The surface that the binder covers on the host attachment protein from Paracoccaceae is made up of helices, a stretch of strand and nearby loops, with both nonpolar and charged side chains.

The target sequence is: MVREGMKTRRNMILVAAERDLRLLVADGSDEPIKELRHVRAADLDRAASDGLRLGRFPKLIADFVESEWRKGGYDRLTLVAGAQMLRDMRQELPDRLRDRIAAVLDREMIDRPLRDIAGQLRAVHAI

The starting design, a helical minibinder of 67 residues, is: PTYEEKRQAVYQALLEQKGGDERLAEALVMLIEIEVDKMESADEVRRFLRERGFTEAVIEAVLELWQ

Structure prediction before any mutation:
Amino acid sequence: MVREGMKTRRNMILVAAERDLRLLVADGSDEPIKELRHVRAADLDRAASDGLRLGRFPKLIADFVESEWRKGGYDRLTLVAGAQMLRDMRQELPDRLRDRIAAVLDREMIDRPLRDIAGQLRAVHAI
Amino acid sequence: PTYEEKRQAVYQALLEQKGGDERLAEALVMLIEIEVDKMESADEVRRFLRERGFTEAVIEAVLELWQ
Repeated sequence: MVREGMKTRRNMILVAAERDLRLLVADGSDEPIKELRHVRAADLDRAASDGLRLGRFPKLIADFVESEWRKGGYDRLTLVAGAQMLRDMRQELPDRLRDRIAAVLDREMIDRPLRDIAGQLRAVHAI
Repeated sequence: PTYEEKRQAVYQALLEQKGGDERLAEALVMLIEIEVDKMESADEVRRFLRERGFTEAVIEAVLELWQ
């Protein structure tokens, strides 16, 4: 019922690198994609100094995706990362989220502006 | 309150504890969310946060988000 007002078909787009991640969303608005969260290596290092242990990064990413997915409104997952990170993330994701992967872009794009990421995703028909 | 409103309250409590450091507060919200999602009781959440030196304001905001 809550989602009936919008009929949201949000694409969760995760851009990851060795210790950085960006959460993007495509939701059919005028902007092709929006950035909701960006967590950087330096910020994670400082948070770890406060006693919060970082697990292996692919597992942390999988847990993050599961937590964000639970917030609702997403019907598919797109992954953007280098080949090794893609393999590691896919191994850590639970089956129900792995089944929601609609697109994969094997490219290091963590430092690219949203416009460039959107262009690449459009080129492979992920958005 | 929505989940995002509760999350914002956690962020604000962390921001106050961490002297206005926005990037650190956001990273901490993310990590706390991930860890407390694995927990099964309020006592477990409370203990986890107290052991790590978070303020009672943070703990209370996280419990509102968690339940």

All structures and binding outcomes here are predictions from modeled interfaces, not measurements. Each candidate is made from, and compared with, the best design so far, called the incumbent. Mutated positions belong to the binder, and their contact partners to the target.

The first candidate changes E to Y at position 4, where the helix 1 glutamate forms a salt bridge with target R37. Predicted binding is unchanged. The tyrosine finds no steady partner, which suggests that the bridge is dispensable.

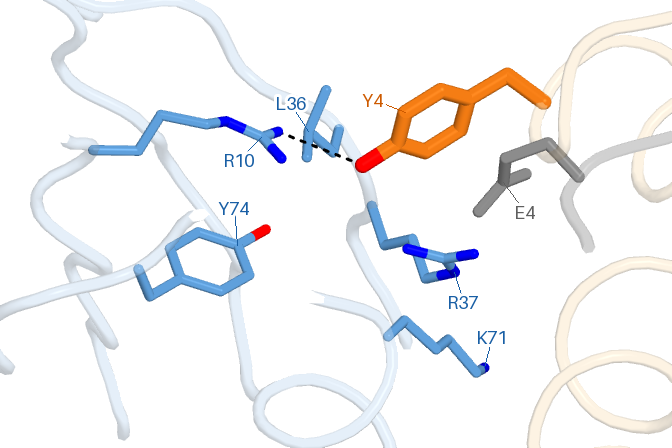
E to Y at position 4 near target R37 and K71, with the old side chain gray, the new one orange and target residues blue. Dashes in these pictures mark polar contacts in a single prediction; the text follows the consensus of the predictions, so the two can differ.

In helix 2, I to R at position 34 replaces a side chain lying against L60, D63 and F64. The candidate ranks level with the incumbent. Arginine keeps L60 and pairs with D63, but loses F64, approaches the like-charged K59 and costs binder K38 its own bridge to D63. These effects may cancel.

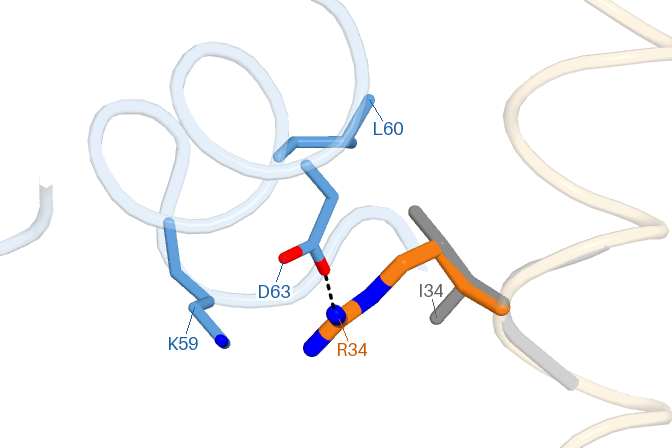
I to R at position 34 with target K59, L60 and D63, the old binder laid onto the new pose.

Four mutations come together next: R to E at position 7, M to I at 30, I to Y at 34 and R to H at 52. R7 lies near the positive R37 and K71, M30 touches V39 and F64, I34 is as before, and R52 hydrogen-bonds to the G51 backbone. Predicted affinity holds steady. E7 pairs with K71 but nears E68, I30 adds L60, Y34 trades F64 for K59, and H52 keeps the backbone bond. Their separate effects are unresolved.

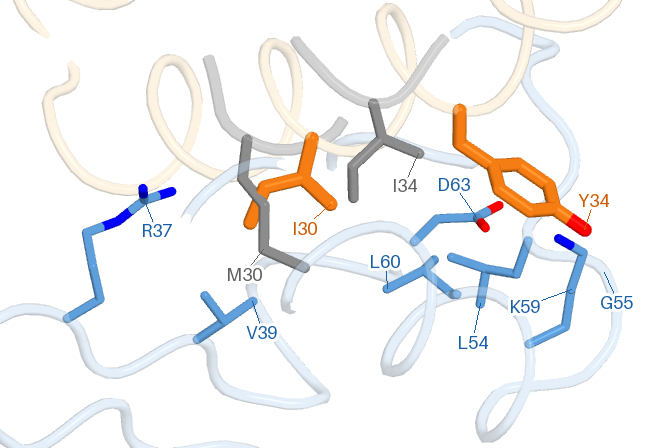
I to Y at position 34 and M to I at 30, with target V39, K59, L60 and D63.

E to M at position 4 again removes the glutamate paired with R37. The ranking stays about the same. Methionine makes no lasting contact, so this site seems to offer little to a nonpolar side chain.

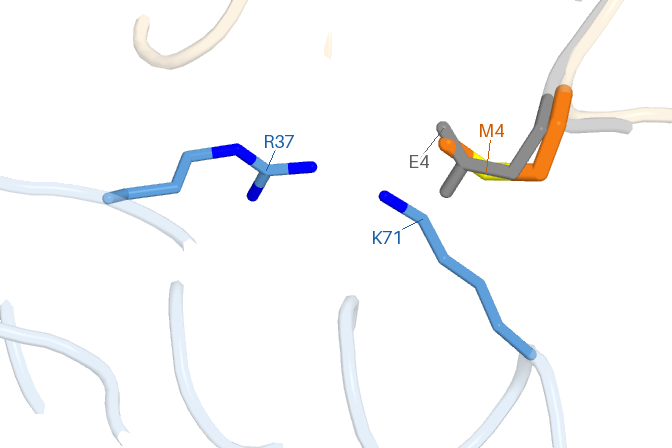
E to M at position 4, with target R37 and K71.

R to A at position 23 removes an arginine that rests on D43 and on the like-charged R40. Predicted binding is essentially unaltered. Alanine still touches D43, and relief of repulsion may offset the lost packing.

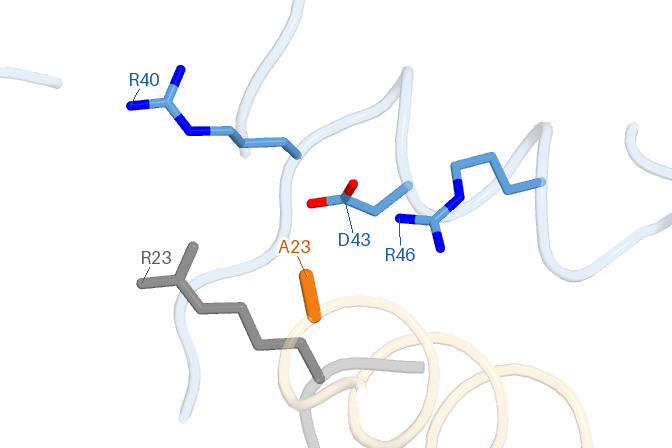
R to A at position 23, with target R40, D43 and R46.

M to F at position 30 alters the helix 2 residue that meets V39 and F64. Predicted binding is stronger, and this candidate becomes the incumbent. The ring keeps both partners and adds L44 and L60, probably filling a hydrophobic pocket more completely than methionine does.

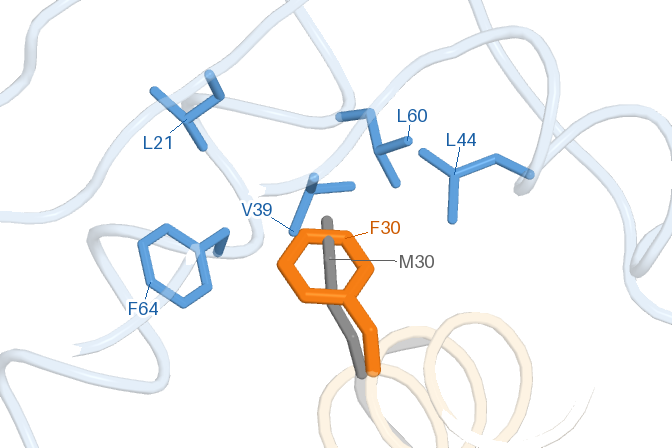
M to F at position 30, with target L21, V39, L44, L60 and F64.

One turn along, I to F at position 34 replaces the isoleucine against L60, D63 and F64. This candidate ranks worse. The ring touches only D63, while binder L31 loses L54 and L60. Since arginine and tyrosine both retain L60 in candidates that hold their rank, the likely cost is lost packing around that leucine, more than bulk as such.

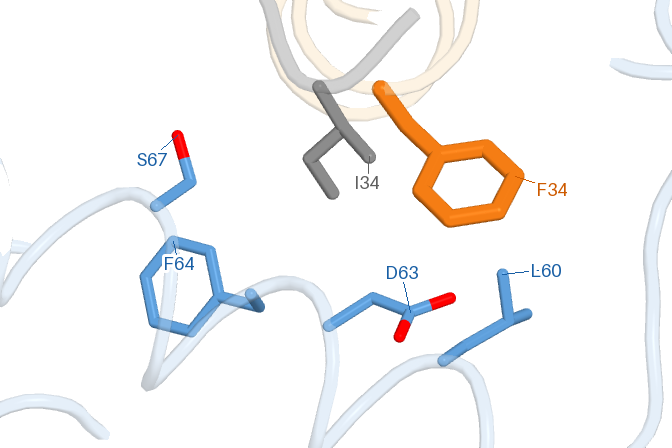
I to F at position 34, with target L60, D63, F64 and S67.

E to Q at position 4 neutralizes the partner of R37. Predicted affinity does not appreciably move. Glutamine has no steady contact, and binder E33 now pairs with R37, perhaps compensating.

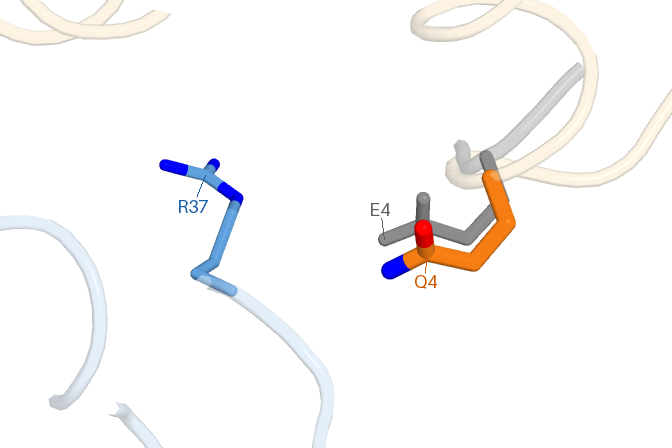
E to Q at position 4, with target R37.

A to F at position 27 enlarges a small helix 2 residue seated on D43 and L44. The mutation is predicted to destabilize the complex. Although the ring also reaches V39 and A47, helix 1 loses contacts with R37 and K71. A bulky group here plausibly wedges the binder out of position.

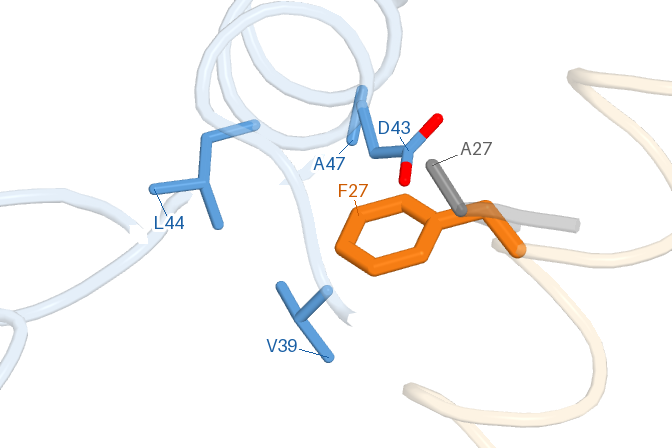
A to F at position 27, with target V39, D43, L44 and A47.

R to Q at position 7 removes a positive charge lying against R37. The candidate ranks alongside the incumbent. Glutamine only grazes R37, whose salt bridge passes from binder E4 to E33, so reduced repulsion and reduced packing may balance.

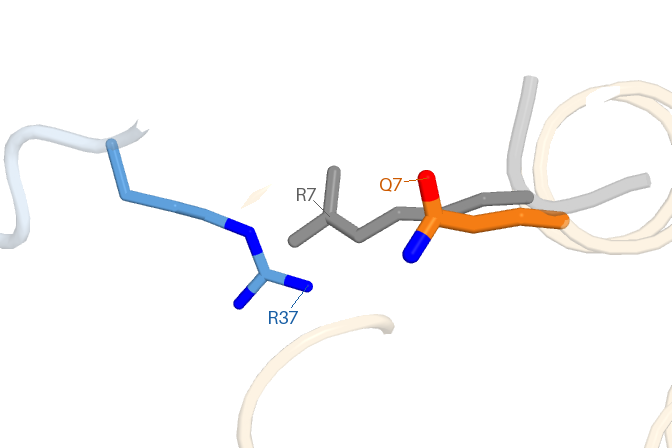
R to Q at position 7, with target R37.

In helix 4, L to Y at position 65 replaces a leucine with no steady target contact. Predicted affinity increases, and the mutation is carried forward. Tyrosine lies against K71 and hydrogen-bonds to it, while binder Y3 gains packing and a hydrogen bond with E68. The benefit probably comes from extending the interface along this target helix.

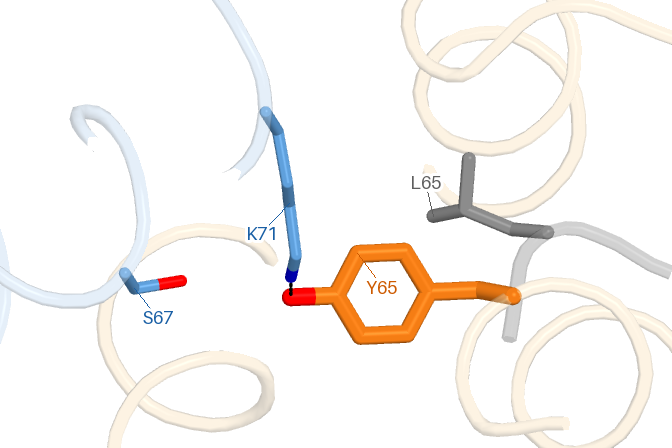
L to Y at position 65, with target S67 and K71.

Another candidate combines A to K at position 27, L to V at 28, F to L at 48 and R to L at 52. The original residues touch, respectively, D43 and L44, A47, L52, and the G51 backbone. It ranks far worse, and no reliable bound arrangement emerges. Crowding at 27 would agree with the phenylalanine result, and smaller residues at 28 and 48 could loosen packing, but no single mutation can be blamed.

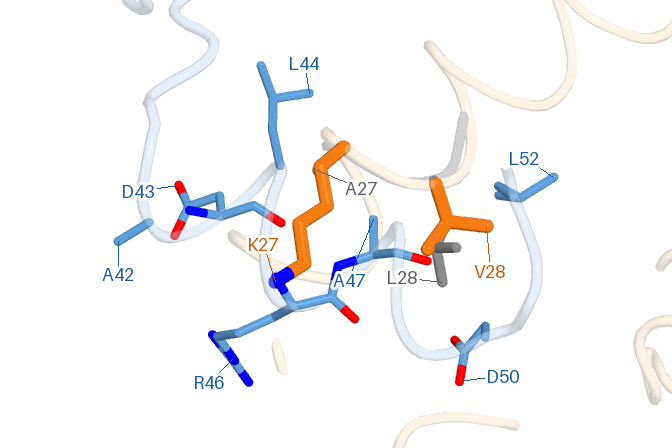
A to K at position 27 and L to V at 28, laid onto the earlier design's pose, with target D43, L44, A47 and L52.

F to W at position 30 enlarges the ring that, in the incumbent, sits among L21, V39, L44 and F64. Predicted binding is reduced. Tryptophan keeps these partners and adds F57, while binder Y3 loses its packing on E68. The contacts do not clearly explain the result, though the larger ring may overfill the pocket.

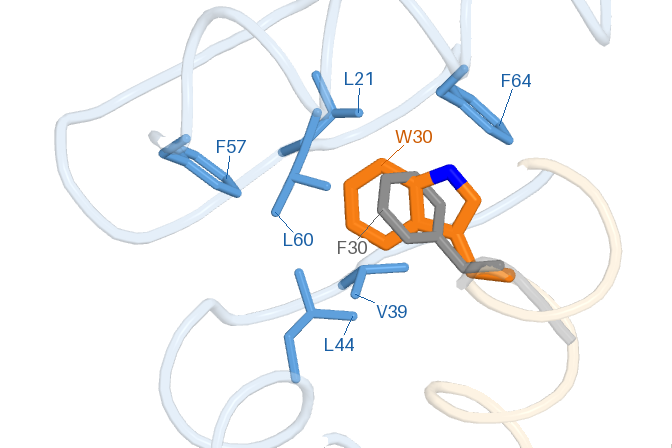
F to W at position 30, with target L21, V39, L44, F57 and F64.

F to K at position 30 offers those same nonpolar partners a charged side chain. Predicted binding is far weaker. Lysine turns to D43 and the H38 backbone, close to the positive R40. Its new salt bridge and hydrogen bond apparently cannot repay the cost of vacating the pocket.

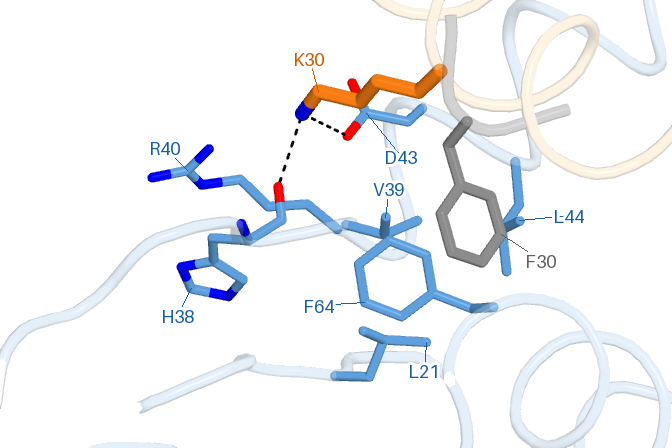
F to K at position 30, with target H38, V39, R40, D43 and F64.

Y to S at position 3 removes a ring that lies on E68 and K71 and hydrogen-bonds to E68. Predicted binding shows no real change. Serine only brushes K71, suggesting that the tyrosine's contacts are not essential.

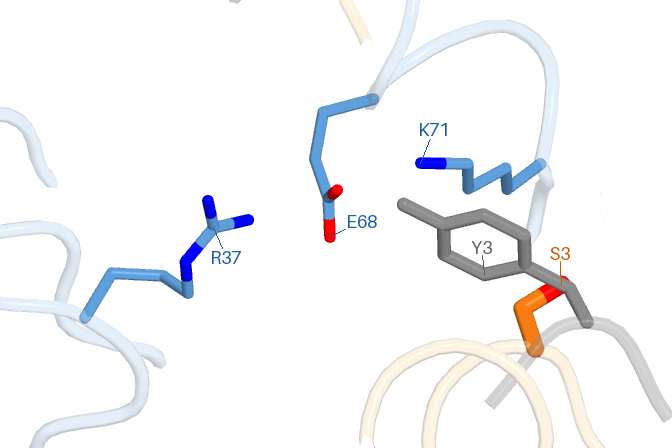
Y to S at position 3, with target R37, E68 and K71.

The next candidate joins K to P at position 18, E to R at 26, L to M at 28 and F to N at 30. K18 pairs with D50, E26 grazes R37 and H38, L28 touches A47, and F30 occupies the pocket. Predicted affinity decreases sharply, and the binder cannot be placed with confidence. A polar residue at 30 is a plausible cause, as is proline disrupting helix 1, but neither is isolated.

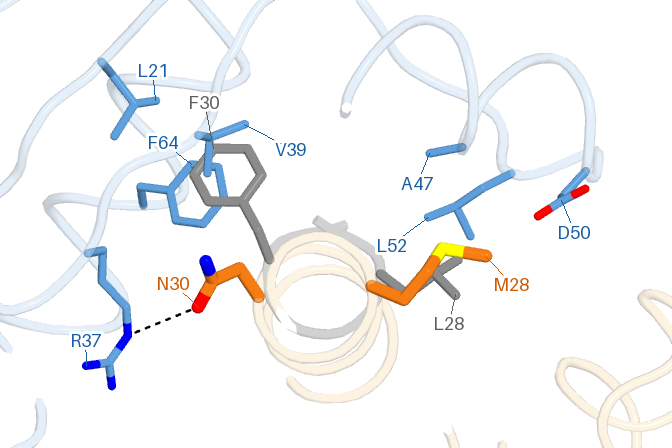
F to N at position 30 and L to M at 28, with target L21, V39, A47, L52 and F64.

E to Q at position 33 neutralizes a helix 2 glutamate that pairs with R37 but lies near the negative E68. Predicted binding is improved, giving a new incumbent. Glutamine hydrogen-bonds to S67 and E68 and rests against F64 and S67, while binder R7 gains a bridge to E68. The amide probably helps by turning a repulsion into a hydrogen bond.

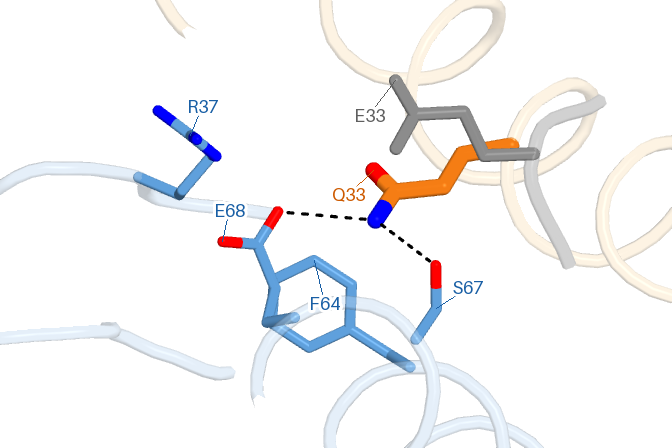
E to Q at position 33, with target R37, F64, S67 and E68.

A further candidate combines P to M at position 1, R to G at 23, V to A at 29 and D to S at 37. P1 and V29 have no steady partners, R23 rests on R40 and D43, and binder D37 touches S67 and pairs with R70 and K71. It ranks better and replaces the incumbent. M1 remains free, and the other new residues make only glancing contacts: G23 with D43 and R46, A29 with R37, and S37 with S67 and R70. Elsewhere, binder L31 regains L60, Y3 reaches G72, and E4 switches from R37 to R10. Smaller side chains may let helix 2 settle more closely, but the credit cannot be divided.

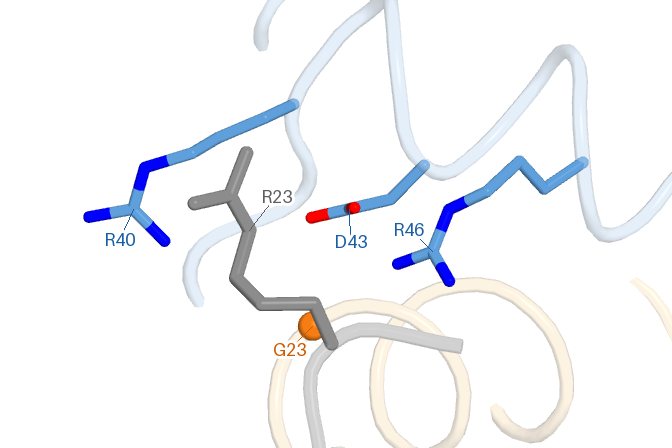
R to G at position 23, with target R40, D43 and R46.

This design is the best overall and ranks far better than the start, with a confidently predicted interface. It carries F30, Y65 and Q33 together with M1, G23, A29 and S37.

Its sequence is: MTYEEKRQAVYQALLEQKGGDEGLAEALAFLIQIEVSKMESADEVRRFLRERGFTEAVIEAVLEYWQ

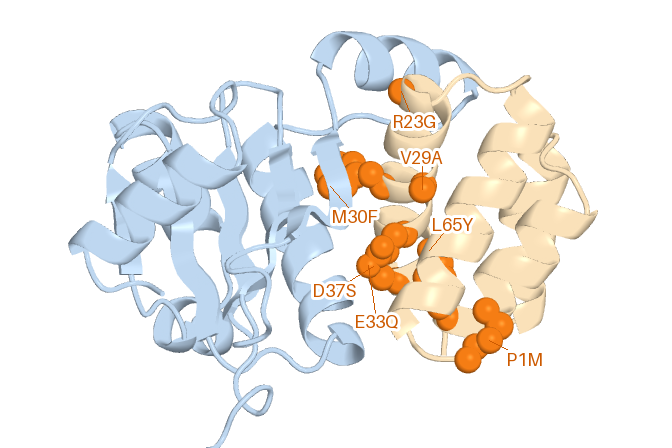
The final complex, with the target pale blue, the binder pale orange and side chains that differ from the start as orange spheres.

Against this target, the predictions favor an interface carried by helix 2. Position 30 is best served by phenylalanine, set among target L21, V39, L44 and F64. It is flanked by binder L31 and I34, which cover target L60, and by a small residue at 27 against D43 and L44. Toward the edge, a neutral amide at 33 suits target S67 and E68, and tyrosine at 65 reaches K71. Binder K18, D21 and K38 retain salt bridges to D50, R46 and D63, and F48 covers L52, although none is tested alone. Positions 3, 4, 7 and 23 tolerate the substitutions tried. The predictions disfavor bulk at 27, lysine or tryptophan at 30, phenylalanine at 34 and a negative charge at 33 beside target E68.